Interviewer: The starting design is a 65-residue minibinder: MISLRYKRTEDGLESEVSGPASPESAAALFVELEAELKSNGEADDEELADLYDDALDKVRARARQ

Its target is a gene transfer agent family protein from Alphaproteobacteria: MGVGAGLLSLPTDIILPFADGEYKFALLLPQQIELEKTCGYIDAAGNQRRKGAIELYADLIAGVAVIEGEVVCNPHLGRASAFDCREVIRLGLIGGGKGEVNGAEVNVSAIRAKSLVETYVDTAPIVERWTLALAILRAAVEGYDPPKKAAPAKAPAAKPPRKPRSA

The predicted pose of the binder on its target:
């Protein structure tokens, strides 16, 4: 009963190794709204400005370069604060709502999300929270369909002919 | 800073992770590399899954040092 609907509507969640296991992250509409409330800056005219998921994604991707098969993350070149990255991760955990620790599924409530970021994000190098926040935002903004291995019976390529030496 | 690159070898795609990386930062950064490789047609899903596993294995091996 598989369908190709994912090509028309990519999933917006992502599962990543994090903290003490693997966790699902998603910025669903309630998390996007909360993100706008908690992330922002004071502009040059002194006005409070809010940042949504799209603007935060643009701020984070500015610190990433993709050149000739290499992806380099340099948070110094981006525009998002360490606080913004932390909030993306926290709200992503809430939207994802679950993880796996030592082979067992766990629920991720707002209380657990807060505890996870306090324990594992607030103490981590900024580059780690930047890369994690970027991945979460990419999934939310552009969608993400992780690579899938083919079934074991993939069609083999024809064997290449032996190269004759006739020079 | 942290970076992730790939190269094609006789046995498939191989990764190199530079800088202070953890499994979570390598996995997260791989998402960006994957987007590039898909957009230019350089890898299929099976190669990308293998490359992901290679990157994580290398980062975990470094941590055991």

How does the binder sit?

Designer: The structures and binding outcomes here are all predictions, with no measurements behind them. The binder's first strand pairs with the target, making backbone hydrogen bonds from Ile2, Leu4 and Tyr6 to target Cys73, Val71 and Gly69. Its first helix lies across target Pro17, Val71, Tyr144 and the helix bearing Glu128, Thr131 and Arg138. Its second helix meets the target loop from Pro147 to Lys149.

Interviewer: Binder Glu32 forms a salt bridge with target Arg138 and touches Val71 and Leu134. True or false: p.Glu32Phe would impair recognition?

Designer: False; predicted recognition improves, and this mutant becomes the incumbent, the design on which further substitutions are made. Phenylalanine keeps those neighbours and adds target Ile61. Filling this largely hydrophobic patch seems worth more than the salt bridge.

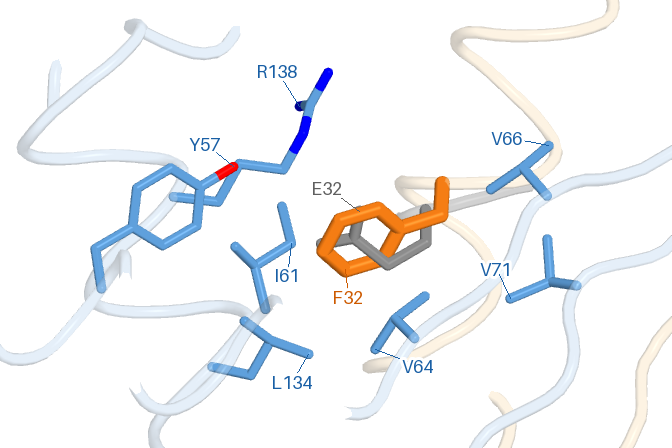
Binder p.Glu32Phe beside target Ile61, Val71, Leu134 and Arg138, with the old side chain gray, the new one orange and target residues blue. Throughout, dashed lines are the polar contacts of just the one model drawn; the discussion ignores those that don't recur across predictions.

Interviewer: Binder Pro23 only grazes target Pro17. What happens to binding with p.Pro23Leu?

Designer: It is predicted to stay level, so proline remains. Leucine makes the same glancing contact, probably burying little extra surface.

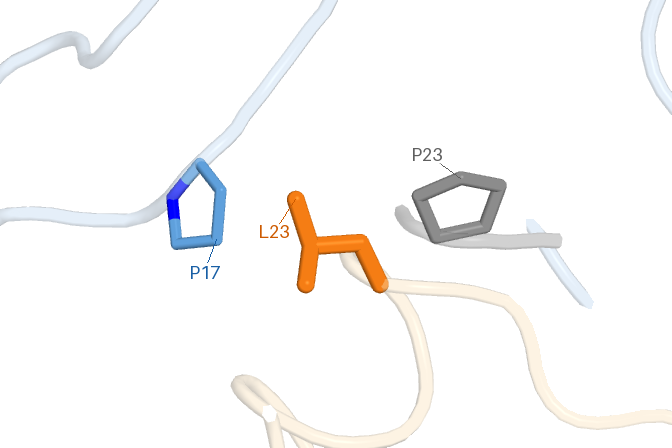
Binder p.Pro23Leu near target Pro17.

Interviewer: Binder Glu34 hydrogen-bonds to target Tyr144 and rests against it and Pro147. What is the expected effect of p.Glu34Trp?

Designer: It is expected to enhance binding, and it is carried forward. Tryptophan lies against target Tyr144 and Asp145 and hydrogen-bonds to the Asp145 backbone, while binder Lys38 loses its bond there. Binder Phe30 also gains contact with target Pro147. A broad ring with a hydrogen-bond donor appears to suit this loop.

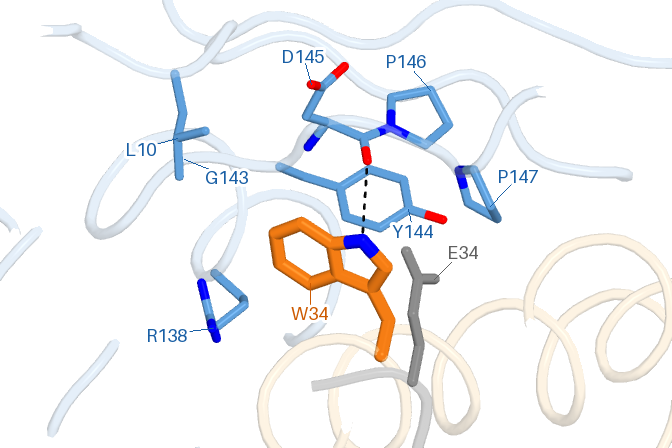
Binder p.Glu34Trp with target Tyr144, Asp145 and Pro147.

Interviewer: Binder Leu33 sits against target Gly69 and Val71. Is the p.Leu33Asn mutant predicted to bind more strongly?

Designer: No, it is predicted to bind far more weakly, so leucine stays. Asparagine keeps only Val71, and the backbone bond between binder Tyr6 and target Gly69 disappears. A polar amide probably supports the paired strands less well than a hydrophobic side chain.

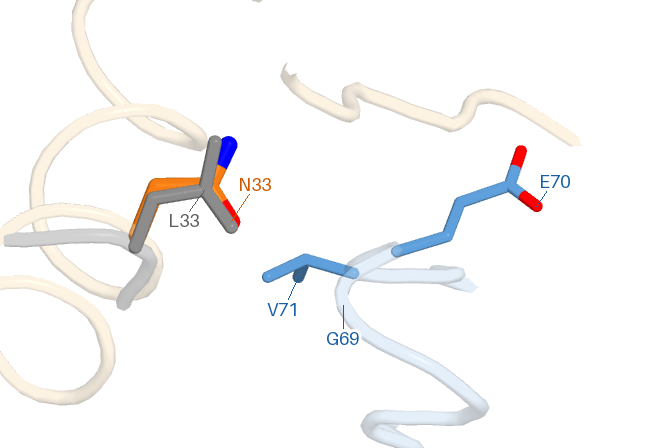
Binder p.Leu33Asn beside target Gly69, Glu70 and Val71.

Interviewer: Binder Ala49 touches target Pro147 and Lys149. True or false: p.Ala49Gly would impair recognition?

Designer: False; computed recognition holds steady, and the incumbent stands. Glycine hardly reaches either residue, which suggests that the alanine methyl contributes little.

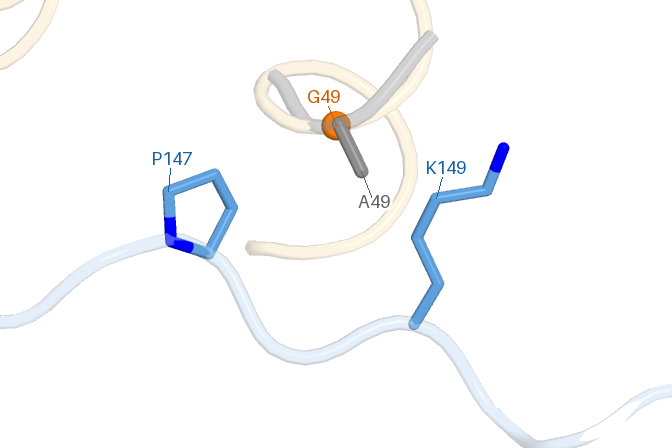
Binder p.Ala49Gly near target Pro147 and Lys149.

Interviewer: Binder Ala27 rests on target Pro17. What happens when the binder carries p.Ala27His?

Designer: Predicted binding deteriorates sharply, so alanine stays. Histidine touches target Leu16 as well as Pro17, but binder Ser25 loses its hydrogen bond to target Glu128, and binder Leu29 leaves target Thr131. The ring may be too bulky for the helix to seat properly.

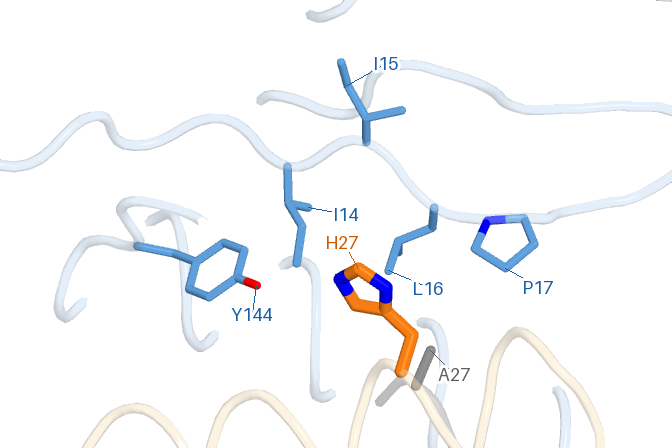
Binder p.Ala27His beside target Leu16 and Pro17.

Interviewer: Binder Asp45 contacts target Pro147 and Lys148, hydrogen-bonding to the latter's backbone. What effect should we expect from p.Asp45Arg?

Designer: It is expected to diminish binding greatly, and it is dropped. Arginine trades those contacts for a salt bridge with target Asp145 and a bond to the Pro146 backbone. A long, positive side chain may fit this lysine-bearing loop poorly, though the new contacts alone don't explain so large a loss.

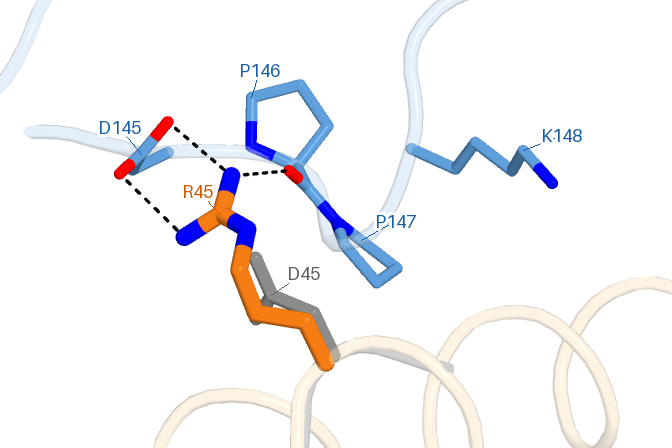
Binder p.Asp45Arg with the target loop from Asp145 to Lys148.

Interviewer: Binder Leu29 lies among target Val71, Cys73 and Thr131. Is p.Leu29Tyr predicted to strengthen binding?

Designer: No, modelled binding is much weaker, and leucine remains. Tyrosine keeps Cys73 and Thr131 but loses Val71, and binder Ser25 no longer bonds to target Glu128. The space between the target's strand and helix probably cannot take a long, rigid ring comfortably.

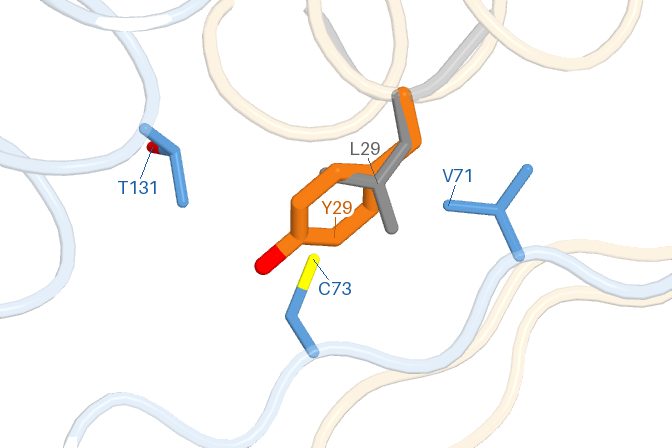
Binder p.Leu29Tyr among target Val71, Cys73 and Thr131.

Interviewer: Binder Ala28 sits on target Thr131. True or false: p.Ala28Trp would impair recognition?

Designer: True, predicted recognition is severely impaired, so the incumbent holds. Tryptophan reaches target Leu16, Glu128, Thr131 and Leu132 and bonds to the Pro17 backbone. However, binder Pro23 and Glu24 lose contact with target Pro17 and Phe18, respectively. The likely cause is crowding: a side chain can gain neighbours while wedging its own helix away.

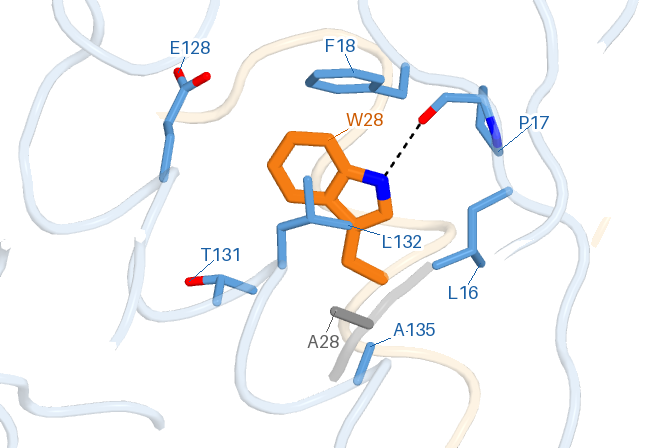
Binder p.Ala28Trp with target Leu16, Pro17, Glu128, Thr131 and Leu132.

Interviewer: Binder Val31 leans on target Tyr144. What happens to binding with p.Val31Leu?

Designer: It is predicted to deteriorate steeply, and valine stays. Leucine adds target Ala135 and Arg138, while binder Ser25 and Leu29 come off target Thr131. Even this modest extension may disturb how the helix sits.

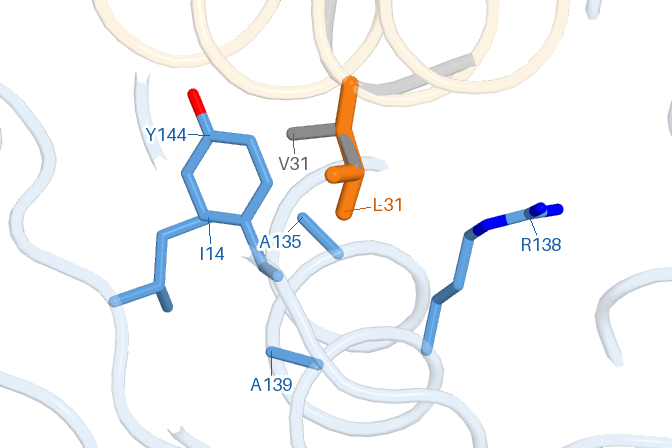
Binder p.Val31Leu beside target Ala135, Arg138 and Tyr144.

Interviewer: Binder Glu24 touches target Pro17 and Phe18 and lies near Glu128. In short, what is the expected effect of p.Glu24Thr?

Designer: It is expected to enhance binding, and this mutant becomes the incumbent. Threonine hydrogen-bonds to the backbone of target Pro17 and touches Leu132, while the backbone of binder Ser22 gains a bond to target Glu128. Removing a negative charge beside Glu128 plausibly helps, though I can't separate that from the new bonds.

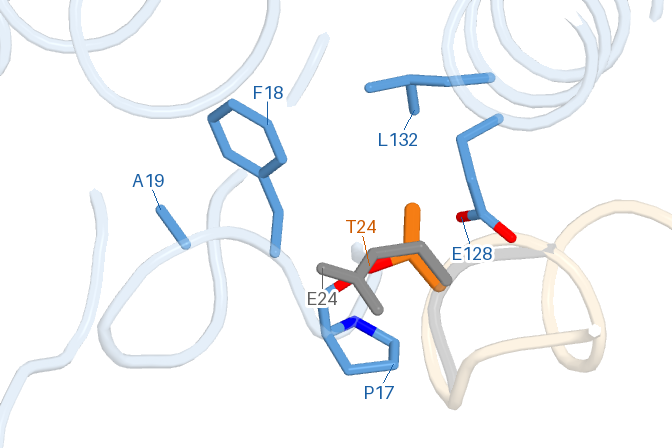
Binder p.Glu24Thr with target Pro17, Phe18, Glu128 and Leu132.

Interviewer: Binder Phe30 lies against target Pro147. Is the p.Phe30Met mutant predicted to bind more strongly?

Designer: No, its computed binding is far weaker, so phenylalanine remains. Methionine finds no lasting contact with the target, and binder Trp34 loses its bond to the backbone of target Asp145. Aromatic faces often stack well on proline, and a flexible chain probably cannot replace that support.

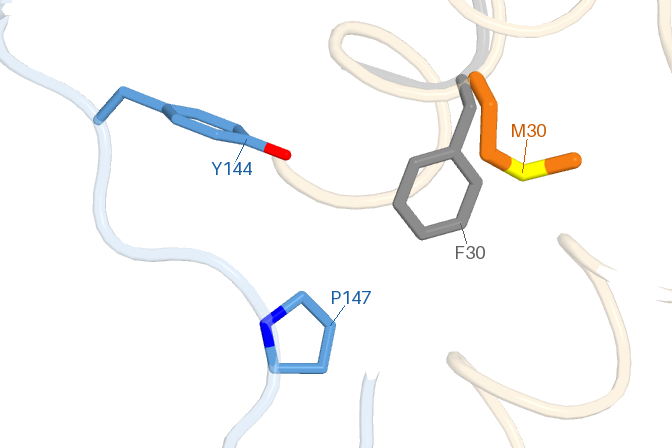
Binder p.Phe30Met near target Tyr144 and Pro147.

Interviewer: Binder Asp50 makes a salt bridge with target Lys149. True or false: p.Asp50Tyr would impair recognition?

Designer: True, recognition is predicted to suffer, and aspartate stays. Tyrosine has no stable partner on the target, and binder Asp45 slips off target Pro147. The charge pair likely helps tether the second helix to the loop.

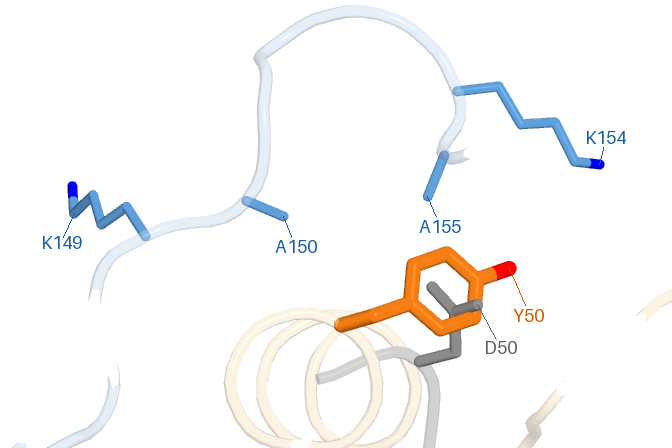
Binder p.Asp50Tyr near target Lys149 and Ala150.

Interviewer: Binder Ala27 still rests on target Pro17 in the incumbent. What happens with p.Ala27Trp?

Designer: Modelled binding deteriorates greatly, and the substitution is set aside. Tryptophan still touches Pro17, but the binder shifts on the target. Despite some new contacts, binder Phe30 leaves target Pro147 and binder Trp34 loses its bond to target Asp145. Together with histidine, this suggests there is room only for a small residue.

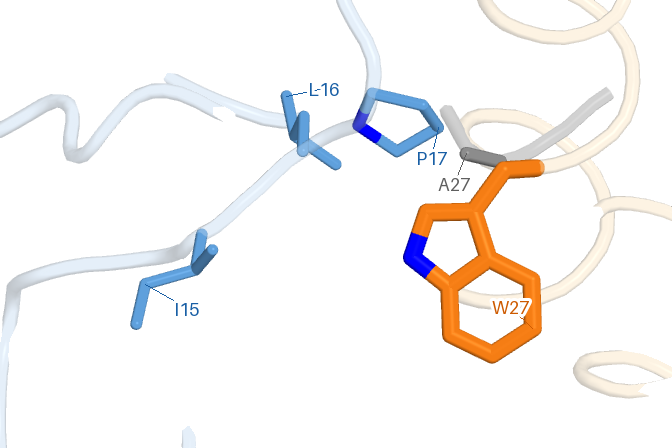
Binder p.Ala27Trp beside target Ile15, Leu16 and Pro17.

Interviewer: Binder Tyr6 touches target Gly69 and pairs with its backbone. What is the expected effect of p.Tyr6Arg?

Designer: Essentially none is expected, so tyrosine stays. Arginine preserves both interactions and adds a bond to the backbone of target Glu68, while binder Ser3 loses its hold on target Glu70. The backbone pairing, which either residue supplies, may be what matters here.

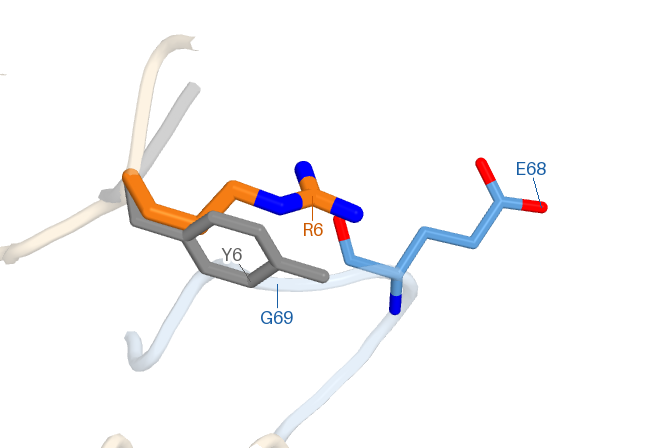
Binder p.Tyr6Arg with target Glu68 and Gly69.

Interviewer: Binder Trp34 covers target Tyr144 and Asp145 and bonds to the latter's backbone. Is p.Trp34Tyr predicted to strengthen binding?

Designer: No, predicted binding is weaker, and tryptophan is kept. Tyrosine retains those interactions and even adds target Pro146 and Pro147, so the contacts don't explain the result. The larger indole may simply fit better.

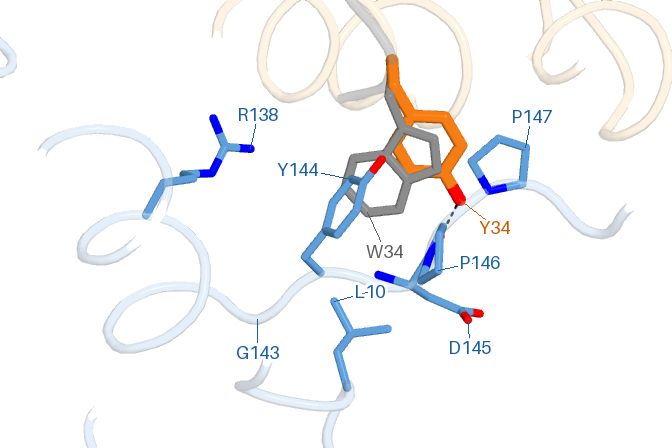
Binder p.Trp34Tyr with the target loop from Tyr144 to Pro147.

Interviewer: Back to binder Phe30, on target Pro147. True or false: p.Phe30Trp would impair recognition?

Designer: False; modelled recognition stays steady, and the incumbent is unchanged. Tryptophan keeps Pro147 and adds target Tyr144. Set beside methionine, this suggests that an aromatic face matters and that extra size adds little.

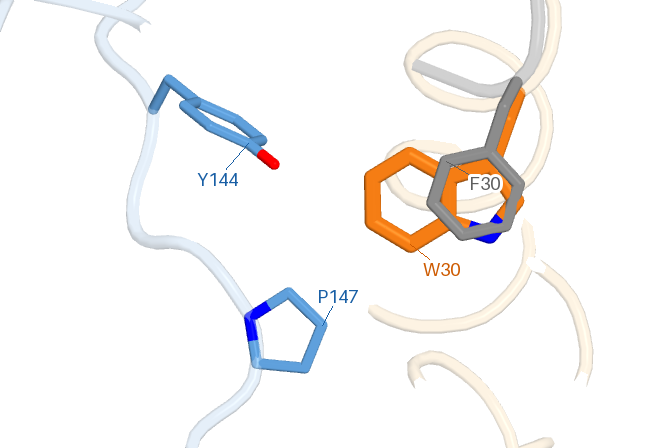
Binder p.Phe30Trp beside target Tyr144 and Pro147.

Interviewer: And binder Ala28, on target Thr131: what happens with p.Ala28Gly?

Designer: Binding is predicted to stay level, so alanine remains. Glycine gives up Thr131 and only brushes target Leu16 and Ala135. Given the tryptophan result at this position, being small seems more important than making that contact.

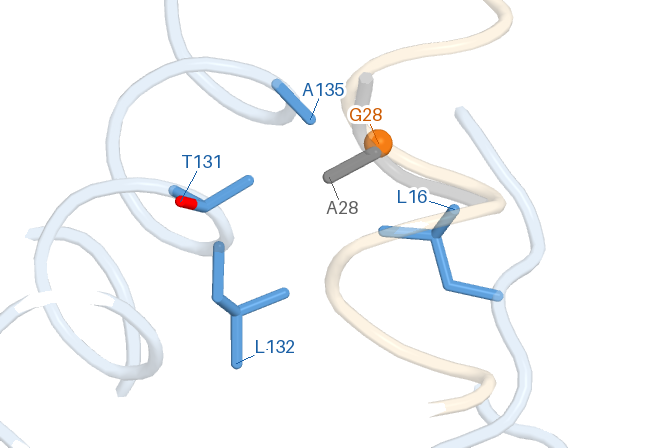
Binder p.Ala28Gly near target Leu16, Thr131 and Ala135.

Interviewer: Binder Glu46 scarcely reaches target Lys148. What effect should we expect from p.Glu46Gln?

Designer: No appreciable effect on binding is expected, and it is not adopted. Glutamine touches target Lys149 and bonds to the Ala150 backbone, but such contacts at the edge of the interface may be too exposed to add much.

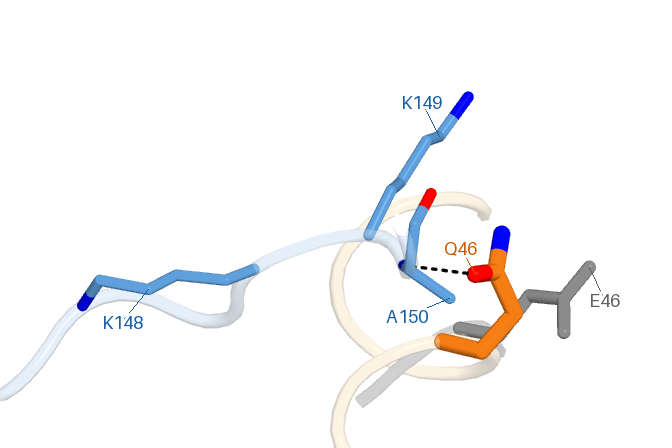
Binder p.Glu46Gln near target Lys148, Lys149 and Ala150.

Interviewer: Which design comes out best overall?

Designer: The one carrying p.Glu24Thr, p.Glu32Phe and p.Glu34Trp. It is predicted to bind far better than the starting design, and its interface is modelled with confidence. Its sequence is: MISLRYKRTEDGLESEVSGPASPTSAAALFVFLWAELKSNGEADDEELADLYDDALDKVRARARQ

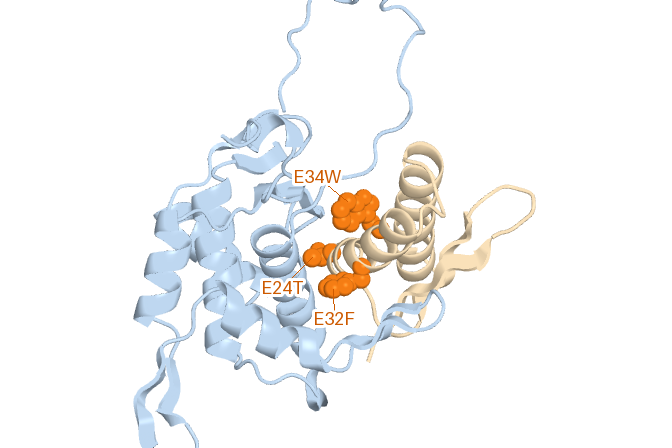
The whole final complex, with the target pale blue, the binder pale orange and the substituted binder side chains Thr24, Phe32 and Trp34 as orange spheres.

Interviewer: What does this target want from a binder?

Designer: The predictions favor a strand paired with target Gly69 to Cys73, beside a closely seated helix. On that helix they favor phenylalanine at 32 for the patch around target Ile61, Val71 and Leu134, tryptophan at 34 against target Tyr144 and Asp145, and an aromatic ring at 30 over target Pro147. At binder position 24, near target Glu128, they prefer small, neutral threonine to glutamate.

They also favor keeping binder positions 27 and 28 small, with valine at 31 and leucines at 29 and 33, and keeping aspartates at 45 and 50 for the target's lysine-bearing loop. The changes to avoid are added bulk at binder 27, 28, 29 or 31, a polar residue at 33, loss of the ring at 30, and trading those aspartates for large basic or aromatic residues. Extra contacts seem to be worth little when they unseat the rest of the binder.